The target is an IMPACT family protein from Lancefieldella parvula.

Target sequence: MPDTSYKTIKLDFVAEGLFEDRKSRFIAQLCHVEAETEAQEFLARVKAKHYNARHNVPAWILEDGTERASDDGEPSRTAGMPVLEVLRGAGLKNVCCVVTRYFGGTLLGPGGLVRAYTTAAQEALATAEEASAVQEMLQVVRVELSAPYNLYEQIQRLVSDVGGKIV

Starting nanobody, numbered sequentially along its chain: EVQLVESGGGVVQPGGSLRLSCAASGSIFLIYLLAWYRQAPGKQRELVALILLLGNTASADSVKGRFTISRVNAKDTVYLQMNSLRPEDTALYYCYMKTRLSGRRLDYWGQGTLVTVSS

In silico complex, binder last:
Amino acid sequence: MPDTSYKTIKLDFVAEGLFEDRKSRFIAQLCHVEAETEAQEFLARVKAKHYNARHNVPAWILEDGTERASDDGEPSRTAGMPVLEVLRGAGLKNVCCVVTRYFGGTLLGPGGLVRAYTTAAQEALATAEEASAVQEMLQVVRVELSAPYNLYEQIQRLVSDVGGKIV
Amino acid sequence: EVQLVESGGGVVQPGGSLRLSCAASGSIFLIYLLAWYRQAPGKQRELVALILLLGNTASADSVKGRFTISRVNAKDTVYLQMNSLRPEDTALYYCYMKTRLSGRRLDYWGQGTLVTVSS
Repeated sequence: MPDTSYKTIKLDFVAEGLFEDRKSRFIAQLCHVEAETEAQEFLARVKAKHYNARHNVPAWILEDGTERASDDGEPSRTAGMPVLEVLRGAGLKNVCCVVTRYFGGTLLGPGGLVRAYTTAAQEALATAEEASAVQEMLQVVRVELSAPYNLYEQIQRLVSDVGGKIV
Repeated sequence: EVQLVESGGGVVQPGGSLRLSCAASGSIFLIYLLAWYRQAPGKQRELVALILLLGNTASADSVKGRFTISRVNAKDTVYLQMNSLRPEDTALYYCYMKTRLSGRRLDYWGQGTLVTVSS
């Protein structure tokens, strides 16, 4: 997977997205995380600030391939997975998105929930893009090889020519 | 109809300070993004700083540590405190707002306020 890139959110920025439908309000917060503990700490901070909200729906993707989503009391697969799919579709890694929902008195149904959580997450990403807070990162592949000493300079030139690095 | 009115521009010497303000008028229920943009002669408009509904902010690298954005939700007013001003900060500064009304996303721009930094 040489030259594979991914996107992330700049440190020290939390992007916000807002979607409203039938007086329900969906507020997405999207930030950089590098470990599950950081994602869990962010989720806890959001829950503490939004203690009156019925749902605080998290999703995160780490660079190591870890993915997590939870519906936080919404019907199964109507909230967390839609948010996770937005993160995947954007090529984001090392990010966490939490969508807080304030109930507006009208039920939205499963399809409405999927659309609302998706839209709120998409709006947070759009805000990050407007803030120039989306960073592109390069994934690299580690290669180990054994070679005769007399080929060392040739190997060095080859590695350099393809944009690699010898450690 | 929503109107954004900027004020606080002017002429200052390098190293000086200015505070820009922008007040929104009209029936606005939810402002989820407020920002300052600037445009110098012959250059493209660029984001200077923004502040979001929950108070999260971002600013351009060129102004970090010198400019601070803030908002007063009760007045629908955004401020830009500009310290340690440099000649390259000379530009027309625009207030910008995103809101939602009746399910639509709406963008509003102010007319701009001129900031001139010269020795």

All structures and binding effects described here come from computational prediction, not laboratory measurement.

For predicted binding, is arginine in place of the binder's Lys98 an upgrade or a downgrade?

Result: A large upgrade, and it becomes the running best. Both side chains at this CDR3 position form a salt bridge with Glu130 on a target helix. Nearby, binder Arg100 and Ser102 gain contacts with target Phe19 and Glu20, while Tyr37 and Arg105 lose their links to target Glu130 and Glu123. Arginine's longer reach may let the loop settle more favorably.

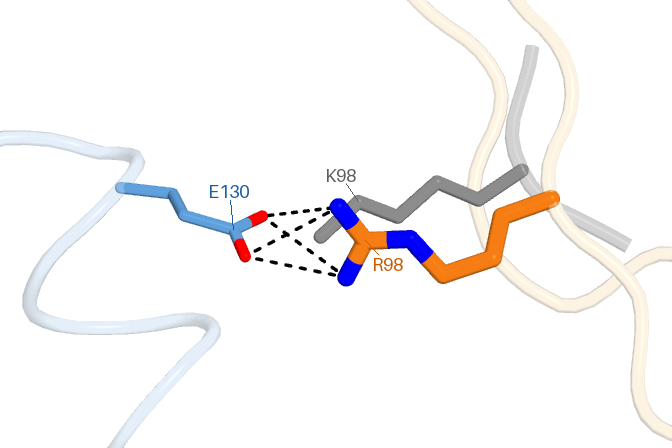
Arginine in place of Lys98 beside target Glu130, with the old side chain gray, the new one orange and target residues blue. These views use one predicted model apiece and draw its polar contacts as dashes; a bond that most other predictions lack is treated as absent in the text.

Is there any predicted penalty from valine in place of the binder's Phe29, glycine in place of Leu30 and isoleucine in place of Leu54?

Result: Yes, a large one. Position 29 has no steady contact either way, and Ile54 keeps leucine's contacts while adding target Lys49. In CDR1, however, Leu30 rested against target Leu18 and Arg25, whereas glycine only grazes Leu18. That missing side chain is a plausible cause, though three simultaneous mutations leave it unproven.

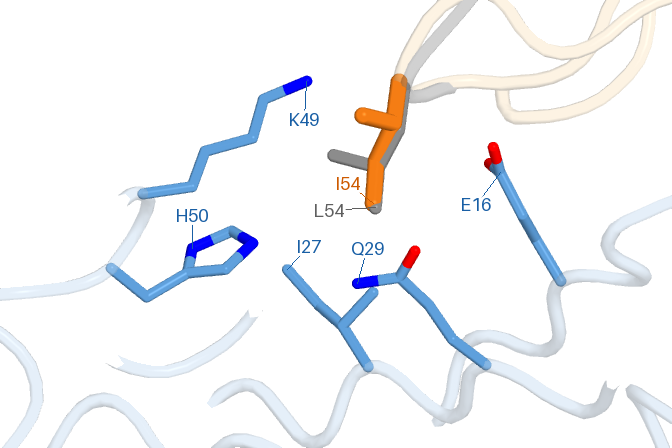
Isoleucine in place of Leu54, with target Glu16, Gln29 and Lys49.

Do tyrosine in place of the binder's Asn56, glycine in place of Arg98 and isoleucine in place of Leu101 cost us any predicted binding?

Result: Yes, a great deal. No reliable bound arrangement emerges, so we can reason only from the old contacts. Asn56 in CDR2 hydrogen-bonded to target Glu16, and Arg98 supplied a salt bridge that glycine cannot make. Either change could matter.

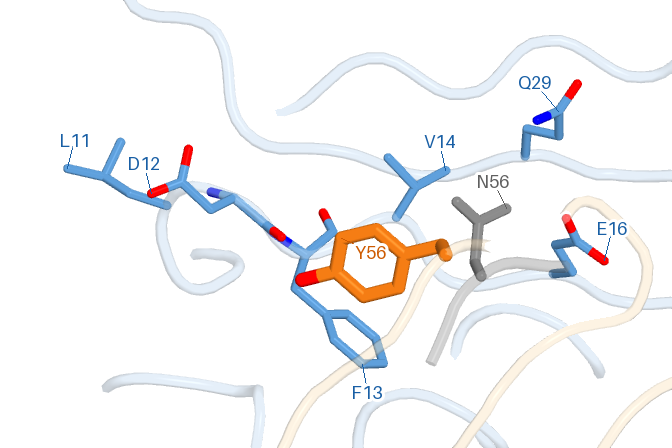
Tyrosine in place of Asn56, with target Phe13, Val14 and Glu16.

What does serine in place of the binder's Arg100 do to predicted affinity?

Result: It raises it, giving a new running best. Arginine paired with target Glu123, touched Phe19 and hydrogen-bonded to the Leu18 backbone. Serine lies against Leu18 and Phe19 and bonds to the Glu20 backbone instead. Binder Ser102 gains a backbone-to-backbone hydrogen bond with Glu20, and binder Tyr32 takes over Glu123. A small polar residue seems to let CDR3 fit closely along this target strand, outweighing a salt bridge.

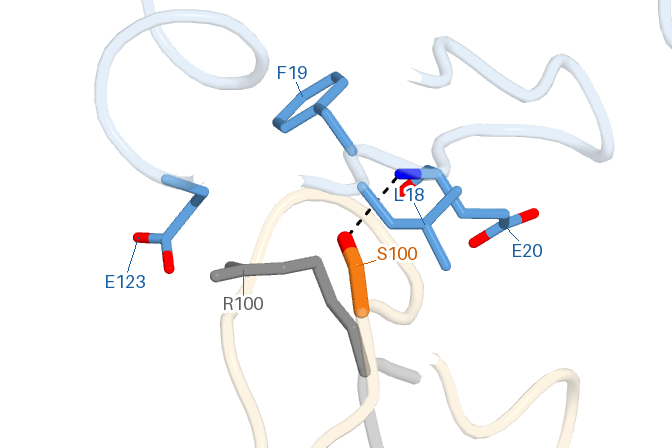
Serine in place of Arg100, with target Leu18, Phe19, Glu20 and Glu123.

With asparagine in place of the binder's Arg98, is the predicted binder better, worse or equivalent?

Result: Much worse. Short, neutral asparagine loses the salt bridge to target Glu130 and finds no lasting substitute, and binder Leu30, Ala58 and Ser100 each shed a contact. This acidic patch appears to need a long, positive partner.

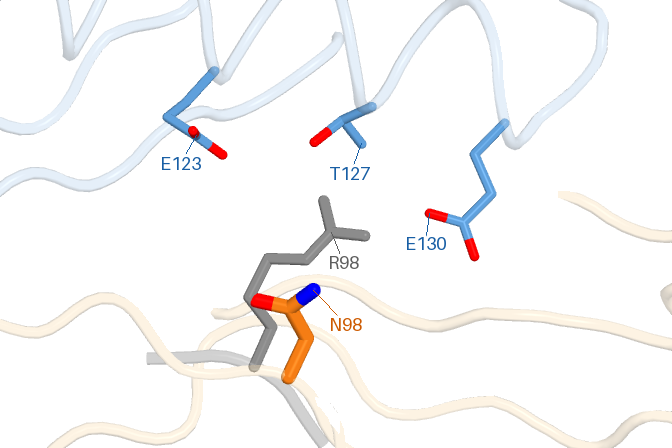
Asparagine in place of Arg98, with target Glu123, Thr127 and Glu130.

Is threonine in place of the binder's Leu52 a predicted upgrade or downgrade?

Result: Neither; a sideways move, and leucine stays. Leucine in CDR2 touched target Ala15, Glu16 and Thr127. Threonine keeps only Glu16 but hydrogen-bonds to it, while binder Leu50 picks up target Phe13. These gains may offset the lost packing.

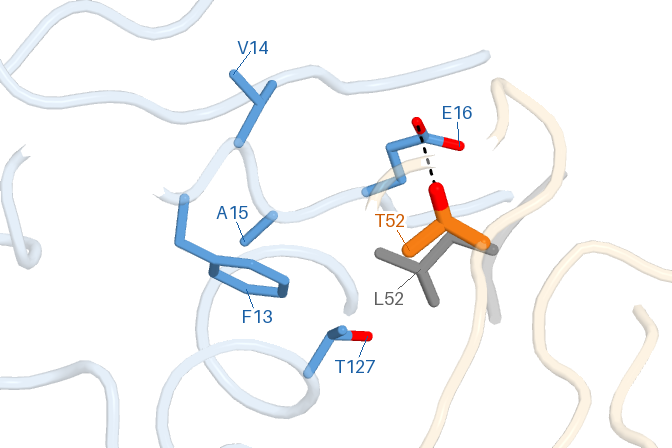
Threonine in place of Leu52, with target Ala15, Glu16 and Thr127.

Is any penalty predicted for isoleucine in place of the binder's Leu30, isoleucine in place of Leu50 and threonine in place of Ser100?

Result: Yes, a clear one. Ile30 keeps leucine's partners, but Ile50 only brushes target Ala131, where leucine sat firmly. Thr100 lacks serine's hydrogen bond to the target's Glu20 backbone, and binder Ser102 loses its backbone pairing there. All three newcomers branch near the main chain, which may hinder a close fit, but their effects cannot be separated.

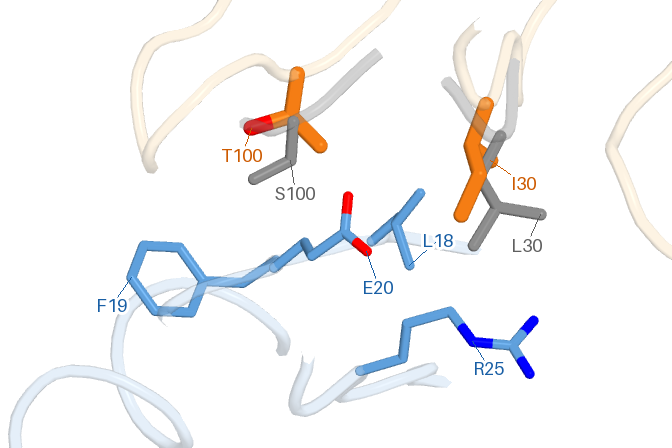
Threonine in place of Ser100 and isoleucine in place of Leu30, with target Leu18, Phe19, Glu20 and Arg25.

Do histidine in place of the binder's Leu52, tyrosine in place of Ser100 and histidine in place of Leu101 cost anything in modelled binding?

Result: Yes, the loss is large. His52 gives up target Ala15 but bonds to the Glu16 backbone, and position 101 remains peripheral. Tyr100 bonds to the target backbone at Leu18 instead of Glu20, and binder Ser102 loses its hydrogen bonds to Glu20. The bulky ring may displace CDR3, although the histidines could contribute.

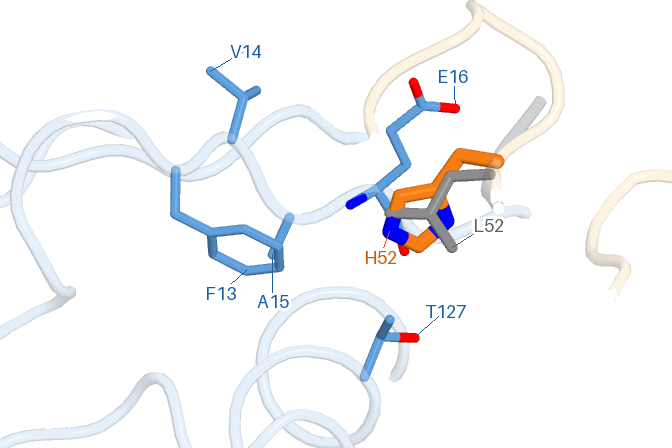
Histidine in place of Leu52, with target Ala15, Glu16 and Thr127.

What do proline in place of the binder's Phe29, asparagine in place of Leu30 and phenylalanine in place of Leu54 do to predicted affinity?

Result: They raise it, and all three enter the running best. Pro29 drops a contact that phenylalanine had by now made with target Glu20. Asn30 touches Glu20, keeps Leu18 and turns packing against Arg25 into a hydrogen bond. In CDR2, Phe54 retains target Glu16 and Gln29 and extends to Ile27, Lys49 and His50. Both the hydrogen bond and the ring's wider coverage plausibly help, but the credit belongs to the set.

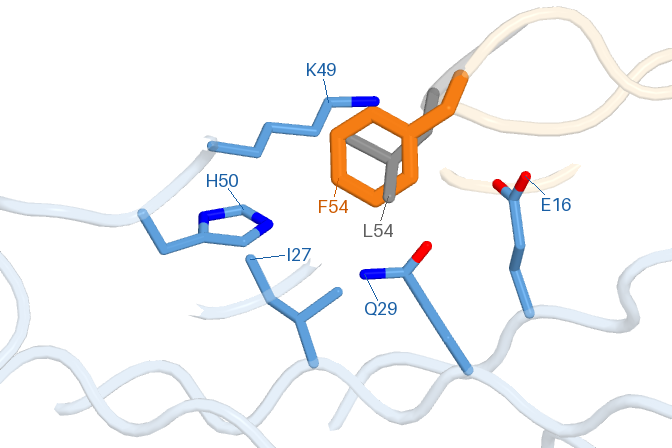
Phenylalanine in place of Leu54, with target Glu16, Ile27, Gln29, Lys49 and His50.

Does isoleucine in place of the binder's Ser100 make a better, worse or equivalent binder in the prediction?

Result: A far worse one. Isoleucine still touches target Leu18 and Phe19, but has no hydroxyl to offer the Glu20 backbone. Binder Asn30 and Tyr32 also lose packing along that strand. This single mutation suggests that hydrophobic bulk cannot replace serine's compact polar fit.

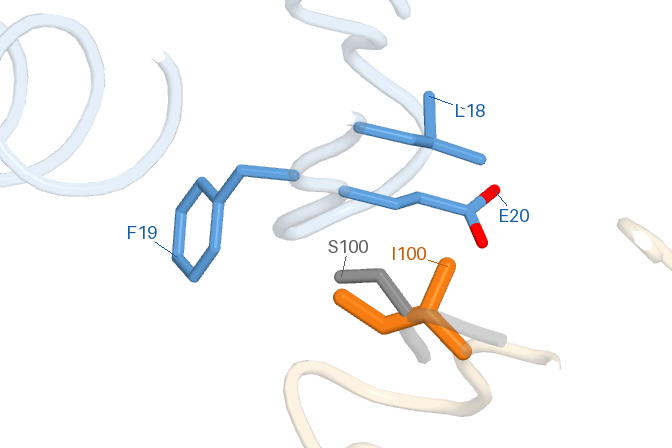
Isoleucine in place of Ser100, with target Leu18, Phe19 and Glu20.

For modelled binding, is asparagine in place of the binder's Leu53 an upgrade or a downgrade?

Result: Neither, so leucine remains. Both residues hydrogen-bond to target Glu16 through their own backbone, which probably explains why the side chain matters little. Binder Leu52 slips off target Thr127 without evident cost.

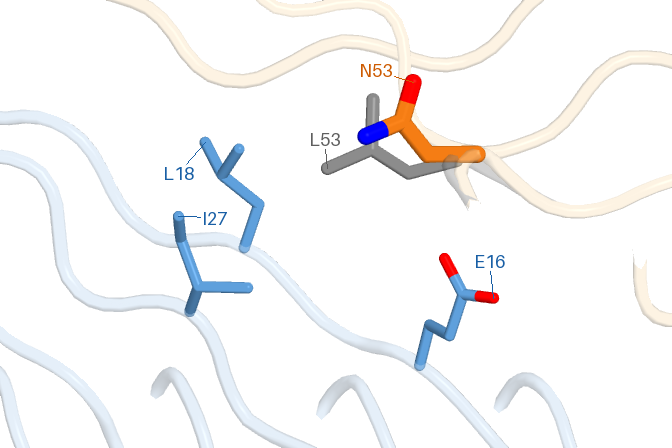
Asparagine in place of Leu53, with target Glu16, Leu18 and Ile27.

Is there a predicted penalty from methionine in place of the binder's Asn56, leucine in place of Ser100 and arginine in place of Gly103?

Result: Yes, a heavy one. Met56 touches target Phe13 and Val14 but forfeits asparagine's hydrogen bonds to Val14 and Glu16. Leu100 loses serine's bond to target Glu20. Arg103 loses glycine's backbone pairing with Glu20 and brings positive charge close to target Arg115. Lost hydrogen bonds and repulsion may both contribute.

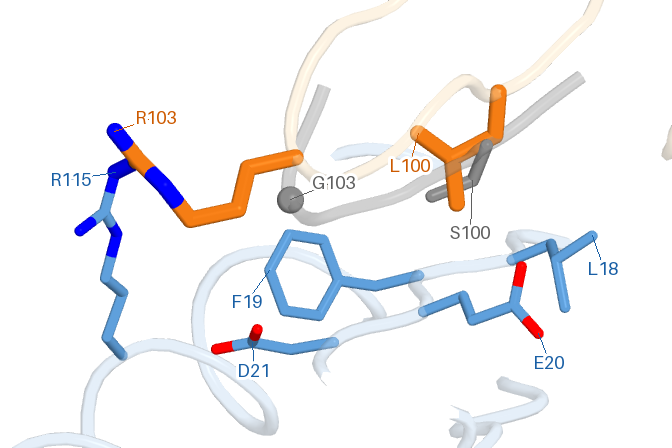
Arginine in place of Gly103 and leucine in place of Ser100, with target Phe19, Glu20, Asp21 and Arg115.

Does tryptophan in place of the binder's Tyr32 cost us any predicted binding?

Result: No; binding holds without improving, and tyrosine stays. Both CDR1 rings cover target Gly17 and Leu18. Tryptophan exchanges the hydrogen bond to Glu123 for packing against it and Glu16, while binder Asn30, Leu33 and Leu50 each lose a contact. The trades seem to cancel.

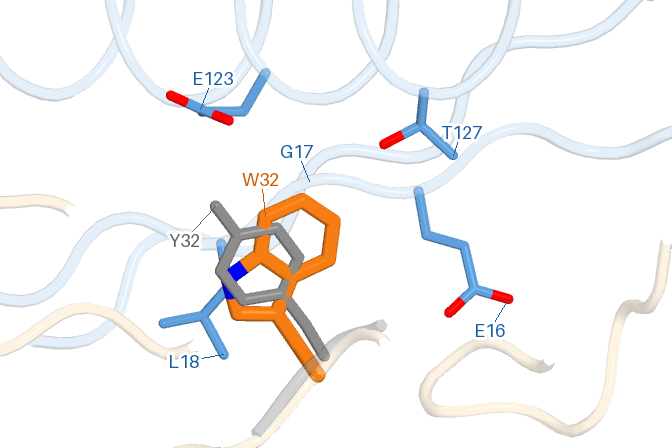
Tryptophan in place of Tyr32, with target Glu16, Gly17, Leu18 and Glu123.

What happens to predicted affinity with leucine in place of the binder's Asn30, leucine in place of Phe54 and tryptophan in place of Ser100?

Result: It falls. The restored leucines give up the hydrogen bond to target Arg25 and the reach to Ile27, Lys49 and His50. Trp100 extends to target Thr119 and Glu123, but bonds to the Leu18 backbone instead of Glu20. Its broader contact does not rescue the combination, and no single mutation can be blamed.

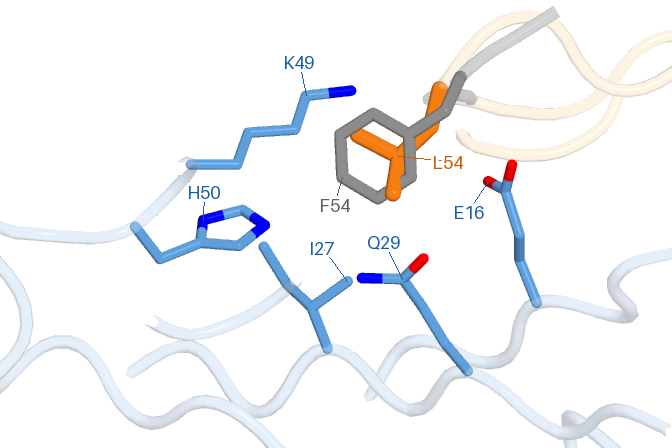
Leucine in place of Phe54, with target Glu16, Ile27, Gln29, Lys49 and His50.

Is asparagine in place of the binder's Leu101 predicted to be better, worse or equivalent?

Result: Equivalent, and the running best stands. Either side chain only skims target Glu20, so polarity probably has little to act on at this CDR3 position.

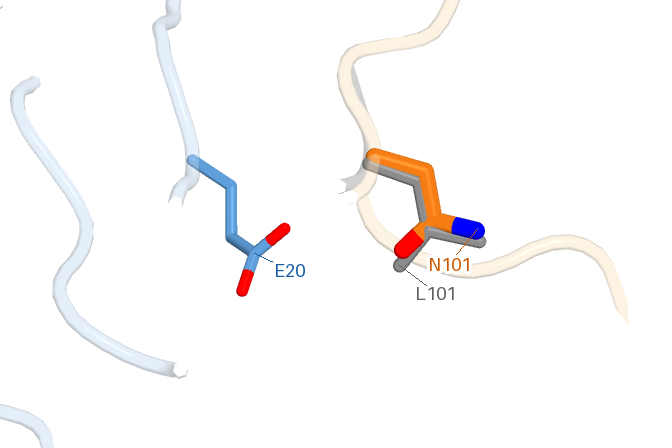
Asparagine in place of Leu101, beside target Glu20.

Is histidine in place of the binder's Leu101 an upgrade or a downgrade in predicted binding?

Result: Neither, and leucine stays. Histidine, like leucine, hardly meets target Glu20. Its neutrality here suggests that the earlier loss with His52, Tyr100 and His101 arose from one or both of the other two.

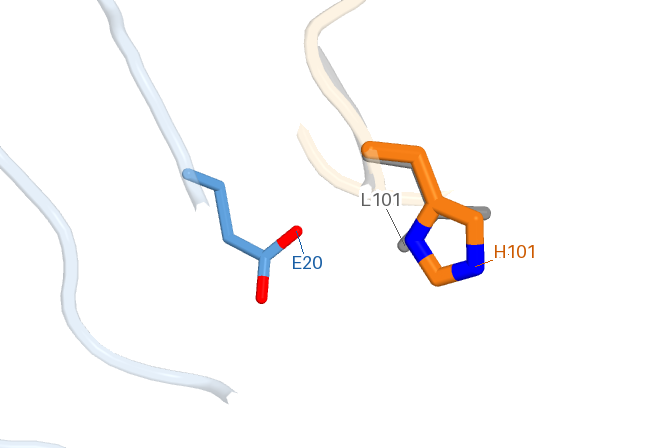
Histidine in place of Leu101, beside target Glu20.

The best design overall carries Pro29, Asn30, Phe54, Arg98 and Ser100. It is predicted to bind far better than the start, with a confidently modelled interface.

Final sequence: EVQLVESGGGVVQPGGSLRLSCAASGSIPNIYLLAWYRQAPGKQRELVALILLFGNTASADSVKGRFTISRVNAKDTVYLQMNSLRPEDTALYYCYMRTSLSGRRLDYWGQGTLVTVSS

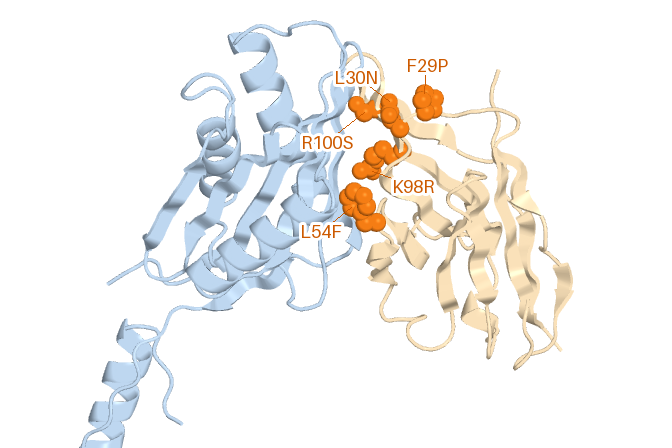
The final complex, with the target pale blue, the binder pale orange and side chains that differ from the start as orange spheres.

What does this target want from a binder? The predictions favor a close fit along its Ala15 to Glu20 strand, together with a positive charge facing its acidic helix. The clearest preferences are arginine at binder position 98, bridging target Glu130 and, in the final model, Glu123, and a small polar serine at 100, bonding to the Glu20 backbone alongside binder Ser102 and Gly103.

With support only from combined mutations, they also favor binder Asn30 facing target Arg25, Phe54 spreading toward Ile27, Lys49 and His50, Asn56 bonding to Val14 and Glu16, and Leu50 against Ala131. Either tyrosine or tryptophan suits binder position 32, and positions 52, 53 and 101 tolerate the polar substitutions tried singly. The predictions argue against a short neutral residue at 98, bulk at 100 and, less certainly, glycine at 30 or a positive charge near target Arg115.